A phenylalanine on one helix of the target is the landmark of this site, offering its aromatic ring for a binder to pack against. The target is the putative HTH-type transcriptional regulator hmrR. All structures and changes in binding described here are computed predictions, and none is measured.

Target sequence: MQIGELSERAGVSHRTIHYYERLGLVKPTEREGAGYRYYDEIAVKRLEKIAALKRLGLSLDEIAAVIDLYFEDASGIKGKEKVLEILQTQLKRANAQLHELTAFKQDLENNIARMHALIAEAKRK

Starting binder: SPAEARKAQRDIRDEKRKLAQLKRNVAAAGLTASELGFFVSQFINIERALILAQDFNDVGDPMSEVYAFYNKAAQIGKELRELLKVLKSQ

Computed backbone of the complex, before any changes:
């Protein structure tokens, strides 16, 4: 199929397809004598997988680390294991942020209590 | 549109510049370890939001999706700059 049909079927613009192609995320088939780019059903499936990975919150660099694993391993296990690794890294980051926020909150509470004590002492003098 | 994408690119670039300046100001501010930890964790949030805004703008996604991430980054950055002013005035 040419880019117009690919765009319609995958629900992405020609500009988006060209950008993904430049990044190596989608590849045309070899030319067949006409000088036009042609795409097969694998291109549709790759664009659908890219969209799904974007909805999981992956960046383009993270998608590039995963996408070929889904198409190299028919079981899907290698792709899923890589996505799991990325999600576990995001969870570890989220937990670290929660810890930092908790520590900051405790310091604010302590400083507020200390300021109350200083104000009370100043009022006695 | 291409004009909208160019505007979004300028907005993202400007927010990256503000983040770089904020990082320098935080490094120089003499903050406590817990204060520094909080700022650093928020820098990571801003950076990730700007990566996603840049990605969505580069691929030509709807401006609403681009600005959802841009606005998150910009709001966090604004709040951190205001917080730093408070902490420096103590």
């Amino acid at each position: 199929m040419q880019i117009g049909e690919l765009s319609e079927r995958a629900g992405v613009s020609h500009r988006t397809i060209h950008y993904y192609e430049r990044l190596g995320l989608v590849k045309p088939t070899e030319r067949e004598g006409a000088g036009y780019r042609y795409y097969d059903e694998i291109a549709v499936k790759r664009l659908e997988k890219i969209a799904a990975l974007k909805r999981l919150g992956l960046s383009l660099d993270e998608i590039a680390a995963v996408i070929d694993l889904y198409f190299e391993d028919a079981s899907g296990i290698k792709g899923k294991e890589k996505v799991l690794e990325i999600l576990q890294t995001q969870l570890k980051r989220a937990n670290a942020q929660l810890h930092e926020l908790t520590a900051f909150k405790q310091d604010l509470e302590n400083n507020i209590a200390r300021m109350h004590a200083l104000i009370a002492e100043a009022k006695r003098k | 549109s291409p004009a909208e994408a160019r505007k979004a690119q300028r907005d993202i670039r400007d927010e990256k510049r503000k983040l770089a300046q904020l990082k320098r100001n935080v490094a120089a501010a003499g903050l406590t370890a817990s204060e520094l930890g909080f700022f650093v964790s928020q820098f990571i949030n801003i950076e990730r939001a700007l990566i996603l805004a840049q990605d969505f703008n580069d691929v030509g996604d709807p401006m609403s999706e681009v600005y959802a991430f841009y606005n998150k980054a910009a709001q966090i950055g604004k709040e951190l700059r205001e917080l730093l002013k408070v902490l420096k005035s103590q």

The binder, a 90-residue miniprotein, lays its second helix across the target. At one end, binder Glu35 and Phe38 gather around target Phe104, joined by Leu83 from the third helix. The middle of the second helix faces target Arg93, Gln97 and the loop from Gly57 to Ser59. Its far end and the following loop reach target Arg15, Tyr19, Tyr20 and Lys54. Each candidate is made from the current lead and compared with it, beginning with this design.

## Candidate 1

The pair p.Ile44Glu/p.Asp61Asn scores far below the starting design. Beforehand, binder Ile44 rests against target Arg93, and binder Asp61, in the loop, forms a salt bridge with target Lys54. The variant cannot be placed reliably on the target. Asparagine keeps the shape of aspartate but lacks its charge, so a lost salt bridge is a plausible cause, although this candidate cannot separate the two substitutions.

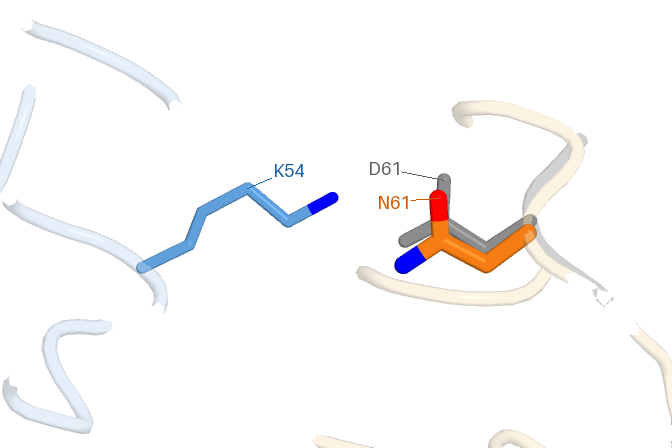
Binder p.Asp61Asn and target Lys54, overlaid on the earlier pose, with the old side chain gray, the new one orange and the target residue blue. The close-ups each come from a single predicted structure, whose polar contacts are dashed; the text follows the consensus of the predictions, so the two can differ.

## Candidate 2

With p.Glu35Gln/p.Ile44Glu, the design ranks higher and becomes the current lead. Binder Gln35 lies against target Phe104, as the glutamate did. Position 44 gives up its packing on target Arg93 and only grazes Gln97. Elsewhere, binder Val59 gains contact with target Leu60, while the backbone of binder Asp58 loses its hydrogen bond to target Arg15. Neither substitution can take sole credit, but Glu44 is acceptable here, which points suspicion for the previous result toward Asn61.

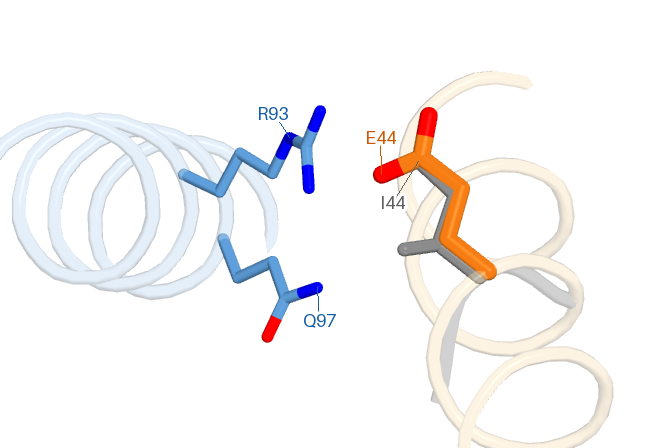
Binder p.Ile44Glu with target Arg93 and Gln97.

## Candidate 3

On its own, p.Asp61Thr is predicted to be very harmful. Threonine is short and neutral, so it cannot replace the salt bridge from the binder's loop to target Lys54, and no dependable complex emerges. This isolated change suggests that the charge pair helps hold the binder in position.

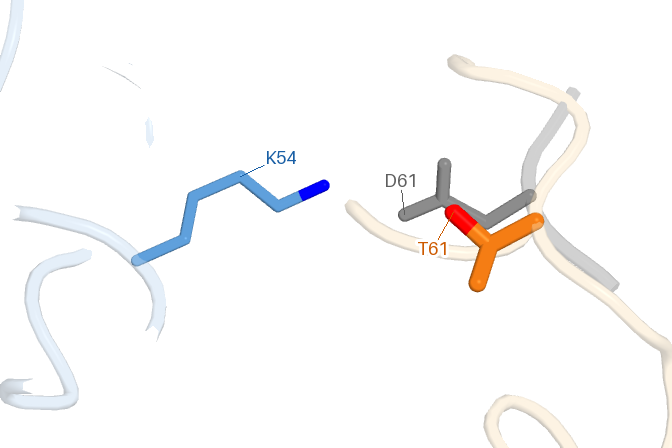
Binder p.Asp61Thr beside target Lys54.

## Candidate 4

The substitution p.Arg48Ser comes out far behind in the prediction. In the current lead, binder Arg48 reaches from the middle of the second helix to hydrogen-bond with the backbone of target Gly57 and form a salt bridge with target Glu62. With serine, the model settles on no clear binding mode. The small hydroxyl side chain probably lacks both the reach and the charge required.

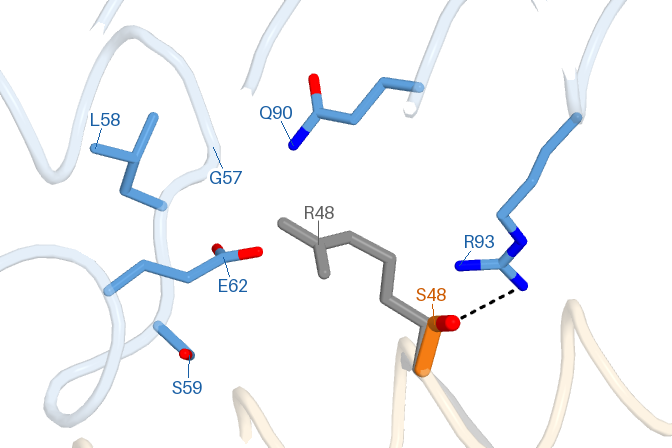
Binder p.Arg48Ser among target Gly57, Leu58, Ser59, Glu62, Gln90 and Arg93.

## Candidate 5

A binder carrying p.Leu52Lys/p.Asp58Lys is less likely to bind, by the model. Binder Leu52 sits against target Ser59, whereas Lys52 hydrogen-bonds to the backbone of target Gly57. Binder Lys58 keeps the contact with target Tyr19 and regains the backbone bond to Arg15.

The cost appears in unchanged residues. Binder Arg48 loses its links to target Gly57 and Glu62, and binder Ser41 no longer packs against target Gln97. One reading is that Lys52, a helical turn from Arg48, competes with it for the target loop, though Lys58 may also contribute.

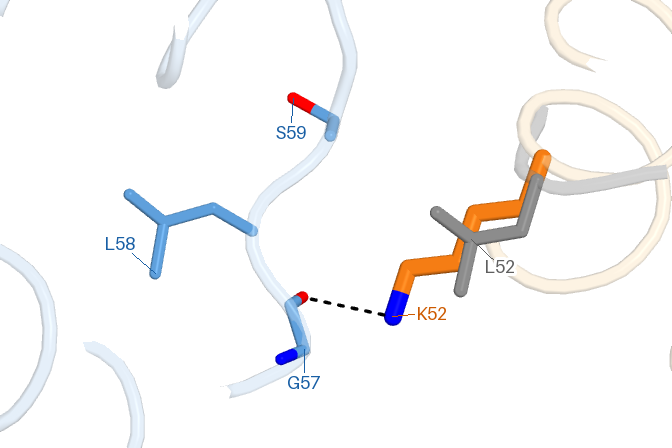
Binder p.Leu52Lys with target Gly57, Leu58 and Ser59.

## Candidate 6

Together, p.Pro2Arg/p.Leu52Lys rank far lower than the current lead. Binder Pro2, in the first helix, has no lasting contact with the target, while Leu52 leans on target Ser59. The variant's placement is too uncertain for new contacts to be read. Lys52 is the likelier cause, since it faces the target and also features in the previous candidate, but an effect of Arg2 cannot be excluded.

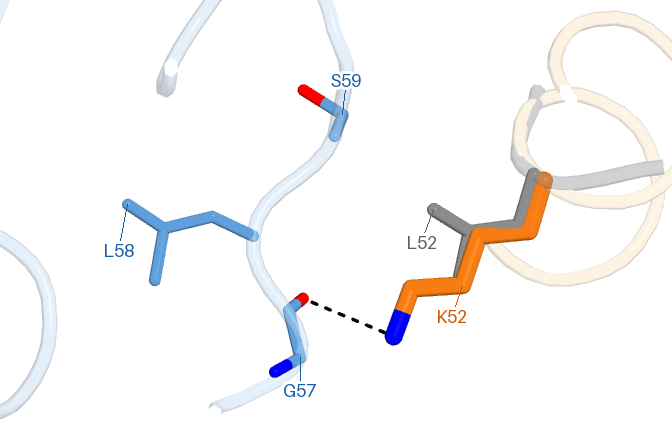
Target loop residues Gly57 to Ser59 beside binder p.Leu52Lys.

## Candidate 7

The variant p.Phe56Arg scores above the current lead and takes its place. Near the end of the binder's second helix, Phe56 packs against target Lys54, and Arg56 preserves that packing while bringing a positive charge close to the lysine. Arginine's long hydrocarbon stem can serve as a packing surface, but neighbouring like charges would normally repel. The contacts do not explain the gain.

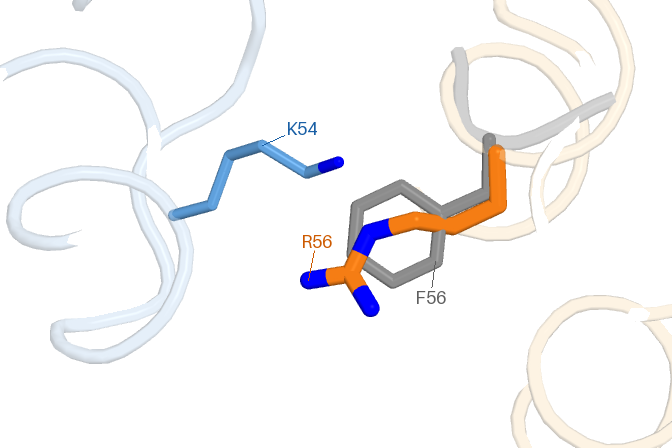
Binder p.Phe56Arg next to target Lys54.

## Candidate 8

The combination p.Arg56Lys/p.Asp61Leu falls far behind in the prediction. Both binder positions address target Lys54 in the current lead, Arg56 by packing and Asp61 by a salt bridge, and the variant finds no convincing pose. Lysine keeps a positive charge at 56, while leucine removes the negative charge at 61. The effects are not separated, but the result fits the other neutral replacements of binder Asp61.

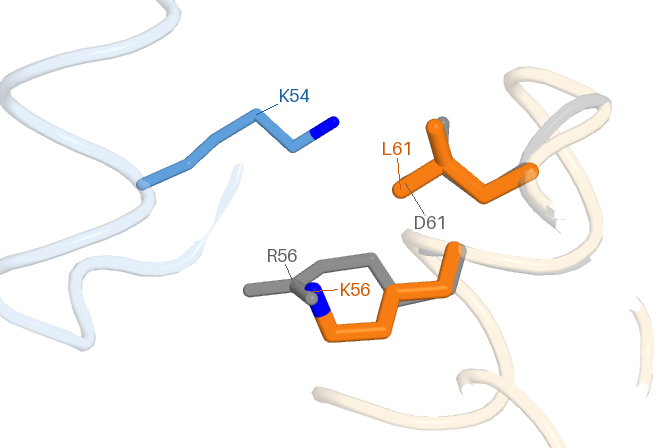
Binder p.Arg56Lys/p.Asp61Leu with target Lys54, overlaid on the earlier pose.

## Candidate 9

By the model, p.Leu52Ser makes the design much less likely to bind. Binder Leu52 covers target Ser59 with a branched, nonpolar side chain, and with serine there the complex is no longer well defined. Taken with the lysine variants, this suggests that the target loop prefers a hydrophobic partner, even though Ser59 itself is polar.

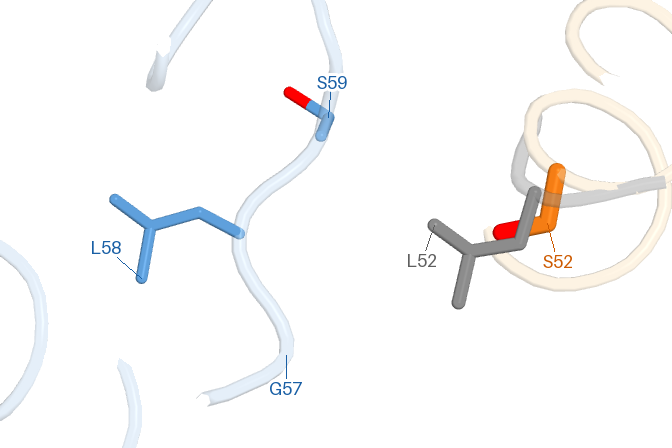
Binder p.Leu52Ser with target Gly57, Leu58 and Ser59.

## Candidate 10

The double substitution p.Asn45Asp/p.Gly60Glu scores far below the current lead. Binder Asn45 hydrogen-bonds to target Gln97, and binder Gly60, in the loop, just brushes target Arg15. No trustworthy arrangement is found after the change. Aspartate cannot donate a hydrogen bond as the amide can, and glutamate may restrict a turn that glycine allows. Either could account for the drop.

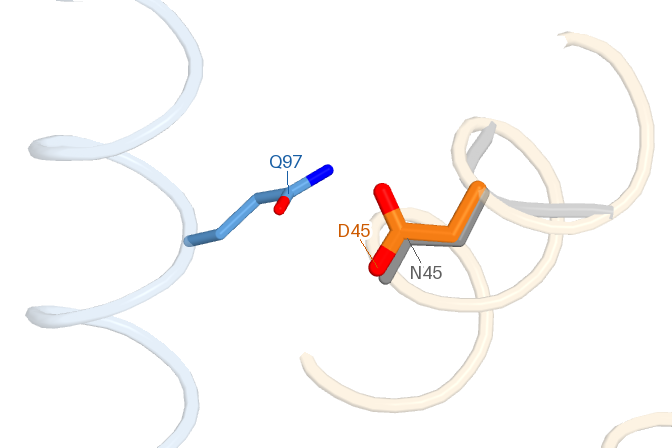
Binder p.Asn45Asp with target Gln97, overlaid on the earlier pose.

## Candidate 11

With p.Asp55Met, the design ranks much lower. Binder Asp55 touches target Leu60 and hydrogen-bonds to its backbone, whereas the methionine variant has no reliable placement. A nonpolar residue may look attractive beside a leucine, but methionine is a poor hydrogen-bond acceptor. The backbone bond is probably the more valuable part of this contact.

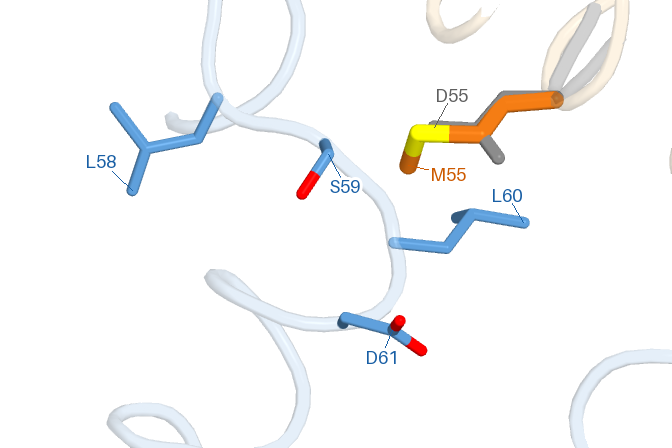
Binder p.Asp55Met, overlaid on the earlier pose, with the target's Leu58, Ser59, Leu60 and Asp61.

## Candidate 12

The substitution p.Ser34Trp is predicted to be severely harmful. Early in the second helix, binder Ser34 fits against target Ala103 and hydrogen-bonds to target Asp107. With tryptophan, the model cannot dock the binder with confidence. The hydroxyl is gone, and the large indole ring probably has no room where the two helices approach closely.

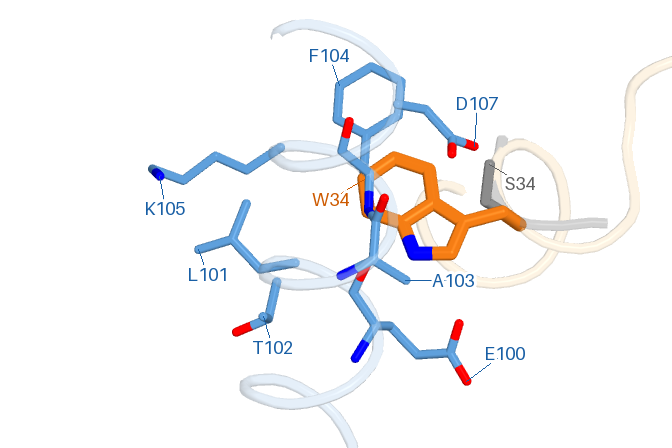
Binder p.Ser34Trp, overlaid on the earlier pose, with target residues including Ala103, Phe104 and Asp107.

## Candidate 13

The prediction puts p.Arg48Met far behind the current lead. Methionine retains much of arginine's length and flexibility, but it cannot supply the hydrogen bond to target Gly57 or the salt bridge to target Glu62, and the binding mode becomes uncertain. Read alongside the serine variant, this implies that the charged tip of binder Arg48 matters and that bulk is not enough.

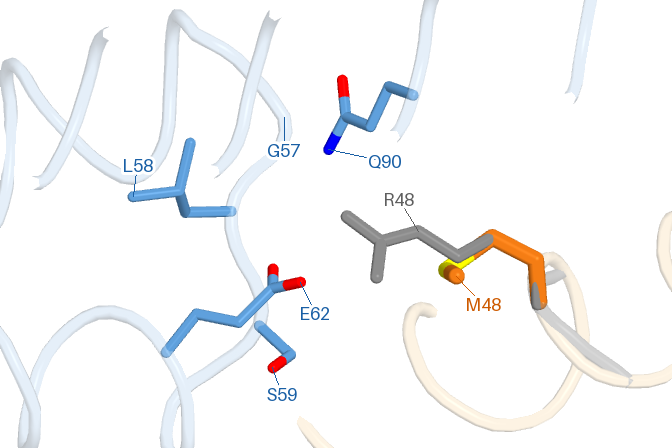
Binder p.Arg48Met with target Gly57 to Ser59, Glu62 and Gln90.

## Candidate 14

The pair p.Arg48Thr/p.Gly60Asp ranks far lower. Binder Thr48 makes no persistent contact, leaving the bonds to target Gly57 and Glu62 unreplaced, and binder Val59 loses touch with target Leu60. Meanwhile, binder Asp60 packs against target Arg15 and forms a salt bridge with it, where glycine hardly made contact. Given the other results at 48, the likely lesson is that a new charge pair at the edge does not repay the loss of a central one.

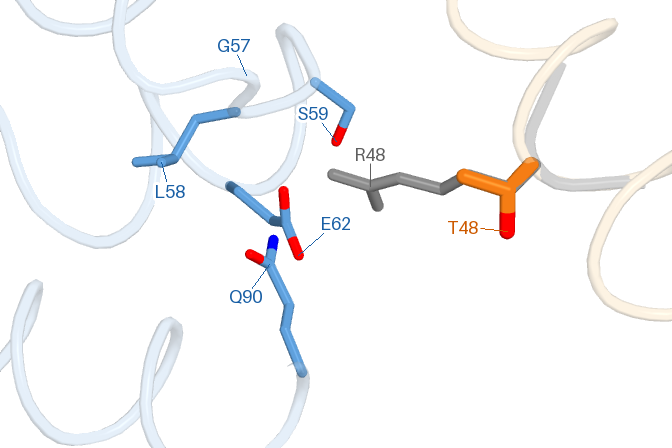
Binder p.Arg48Thr with target Gly57 to Ser59, Glu62 and Gln90.

## Candidate 15

The change p.Asp58Ile is predicted to be harmless, scoring about level with the current lead, and is not carried forward. Binder Asp58 rests on target Tyr19, while isoleucine only skims it. Losing the charge and some packing at little cost suggests that this side chain contributes only modestly.

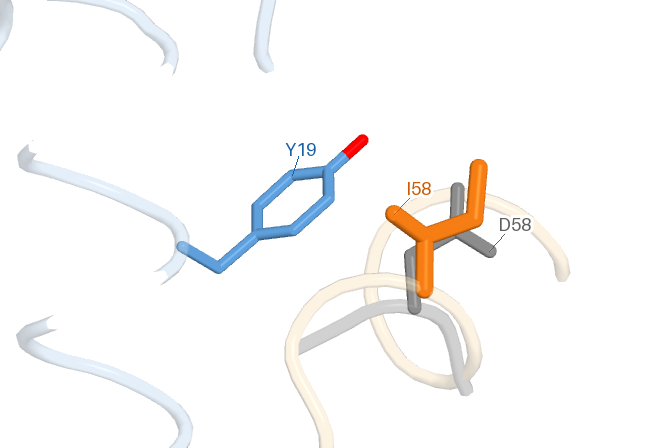
Binder p.Asp58Ile beside target Tyr19.

## Candidate 16

With p.Val40Arg, the design comes out ahead in the prediction and becomes the current lead. Position 40 lies in the binder's second helix, but neither valine nor arginine makes steady contact with the target, so direct contacts offer no explanation. Arginine favors a helix more than the beta-branched valine does and is better suited to solvent, so the benefit may arise within the binder itself.

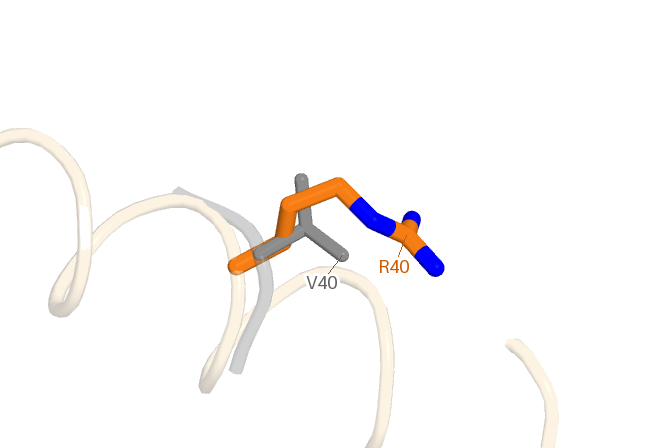
Binder p.Val40Arg, with no target residue near enough to be drawn.

## What the target favors

The best design overall is candidate 16, which carries p.Glu35Gln/p.Val40Arg/p.Ile44Glu/p.Phe56Arg. It ranks far higher than the starting design, and its interface is predicted with confidence.

Final binder: SPAEARKAQRDIRDEKRKLAQLKRNVAAAGLTASQLGFFRSQFENIERALILAQDRNDVGDPMSEVYAFYNKAAQIGKELRELLKVLKSQ

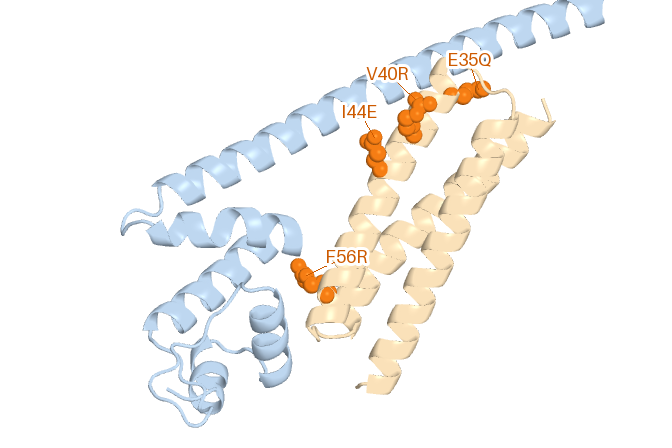
The final complex, with the target pale blue, the binder pale orange and the side chains that differ from the start as orange spheres.

The predictions favor a helix anchored by well-placed polar groups. The clearest requirements on the binder are arginine at 48 for target Gly57 and Glu62, aspartate at 55 for the backbone of target Leu60, and aspartate at 61 for target Lys54. They also favor a nonpolar leucine at 52 over target Ser59, and a small hydrogen-bonding serine at 34 beside target Ala103 and Asp107. Binder Asn45, bonded to target Gln97, is worth keeping, though it is changed only as part of a pair.

Nonpolar packing closes both ends of the modelled interface, with binder Phe38 and Leu83 on target Phe104, and binder Val59 on target Tyr19, Tyr20 and Leu60. These binder positions are never varied, so their importance is inferred from structure alone. Binder Gln35 and Glu44 are favored together, and in the final model Glu44 forms a salt bridge with target Arg93. Arginine is favored at binder positions 40 and 56 for reasons the contacts leave open, and position 58 tolerates isoleucine.

The predictions argue against neutral replacements at binder positions 48, 55 and 61, a bulky residue at 34, and a small polar or positively charged one at 52.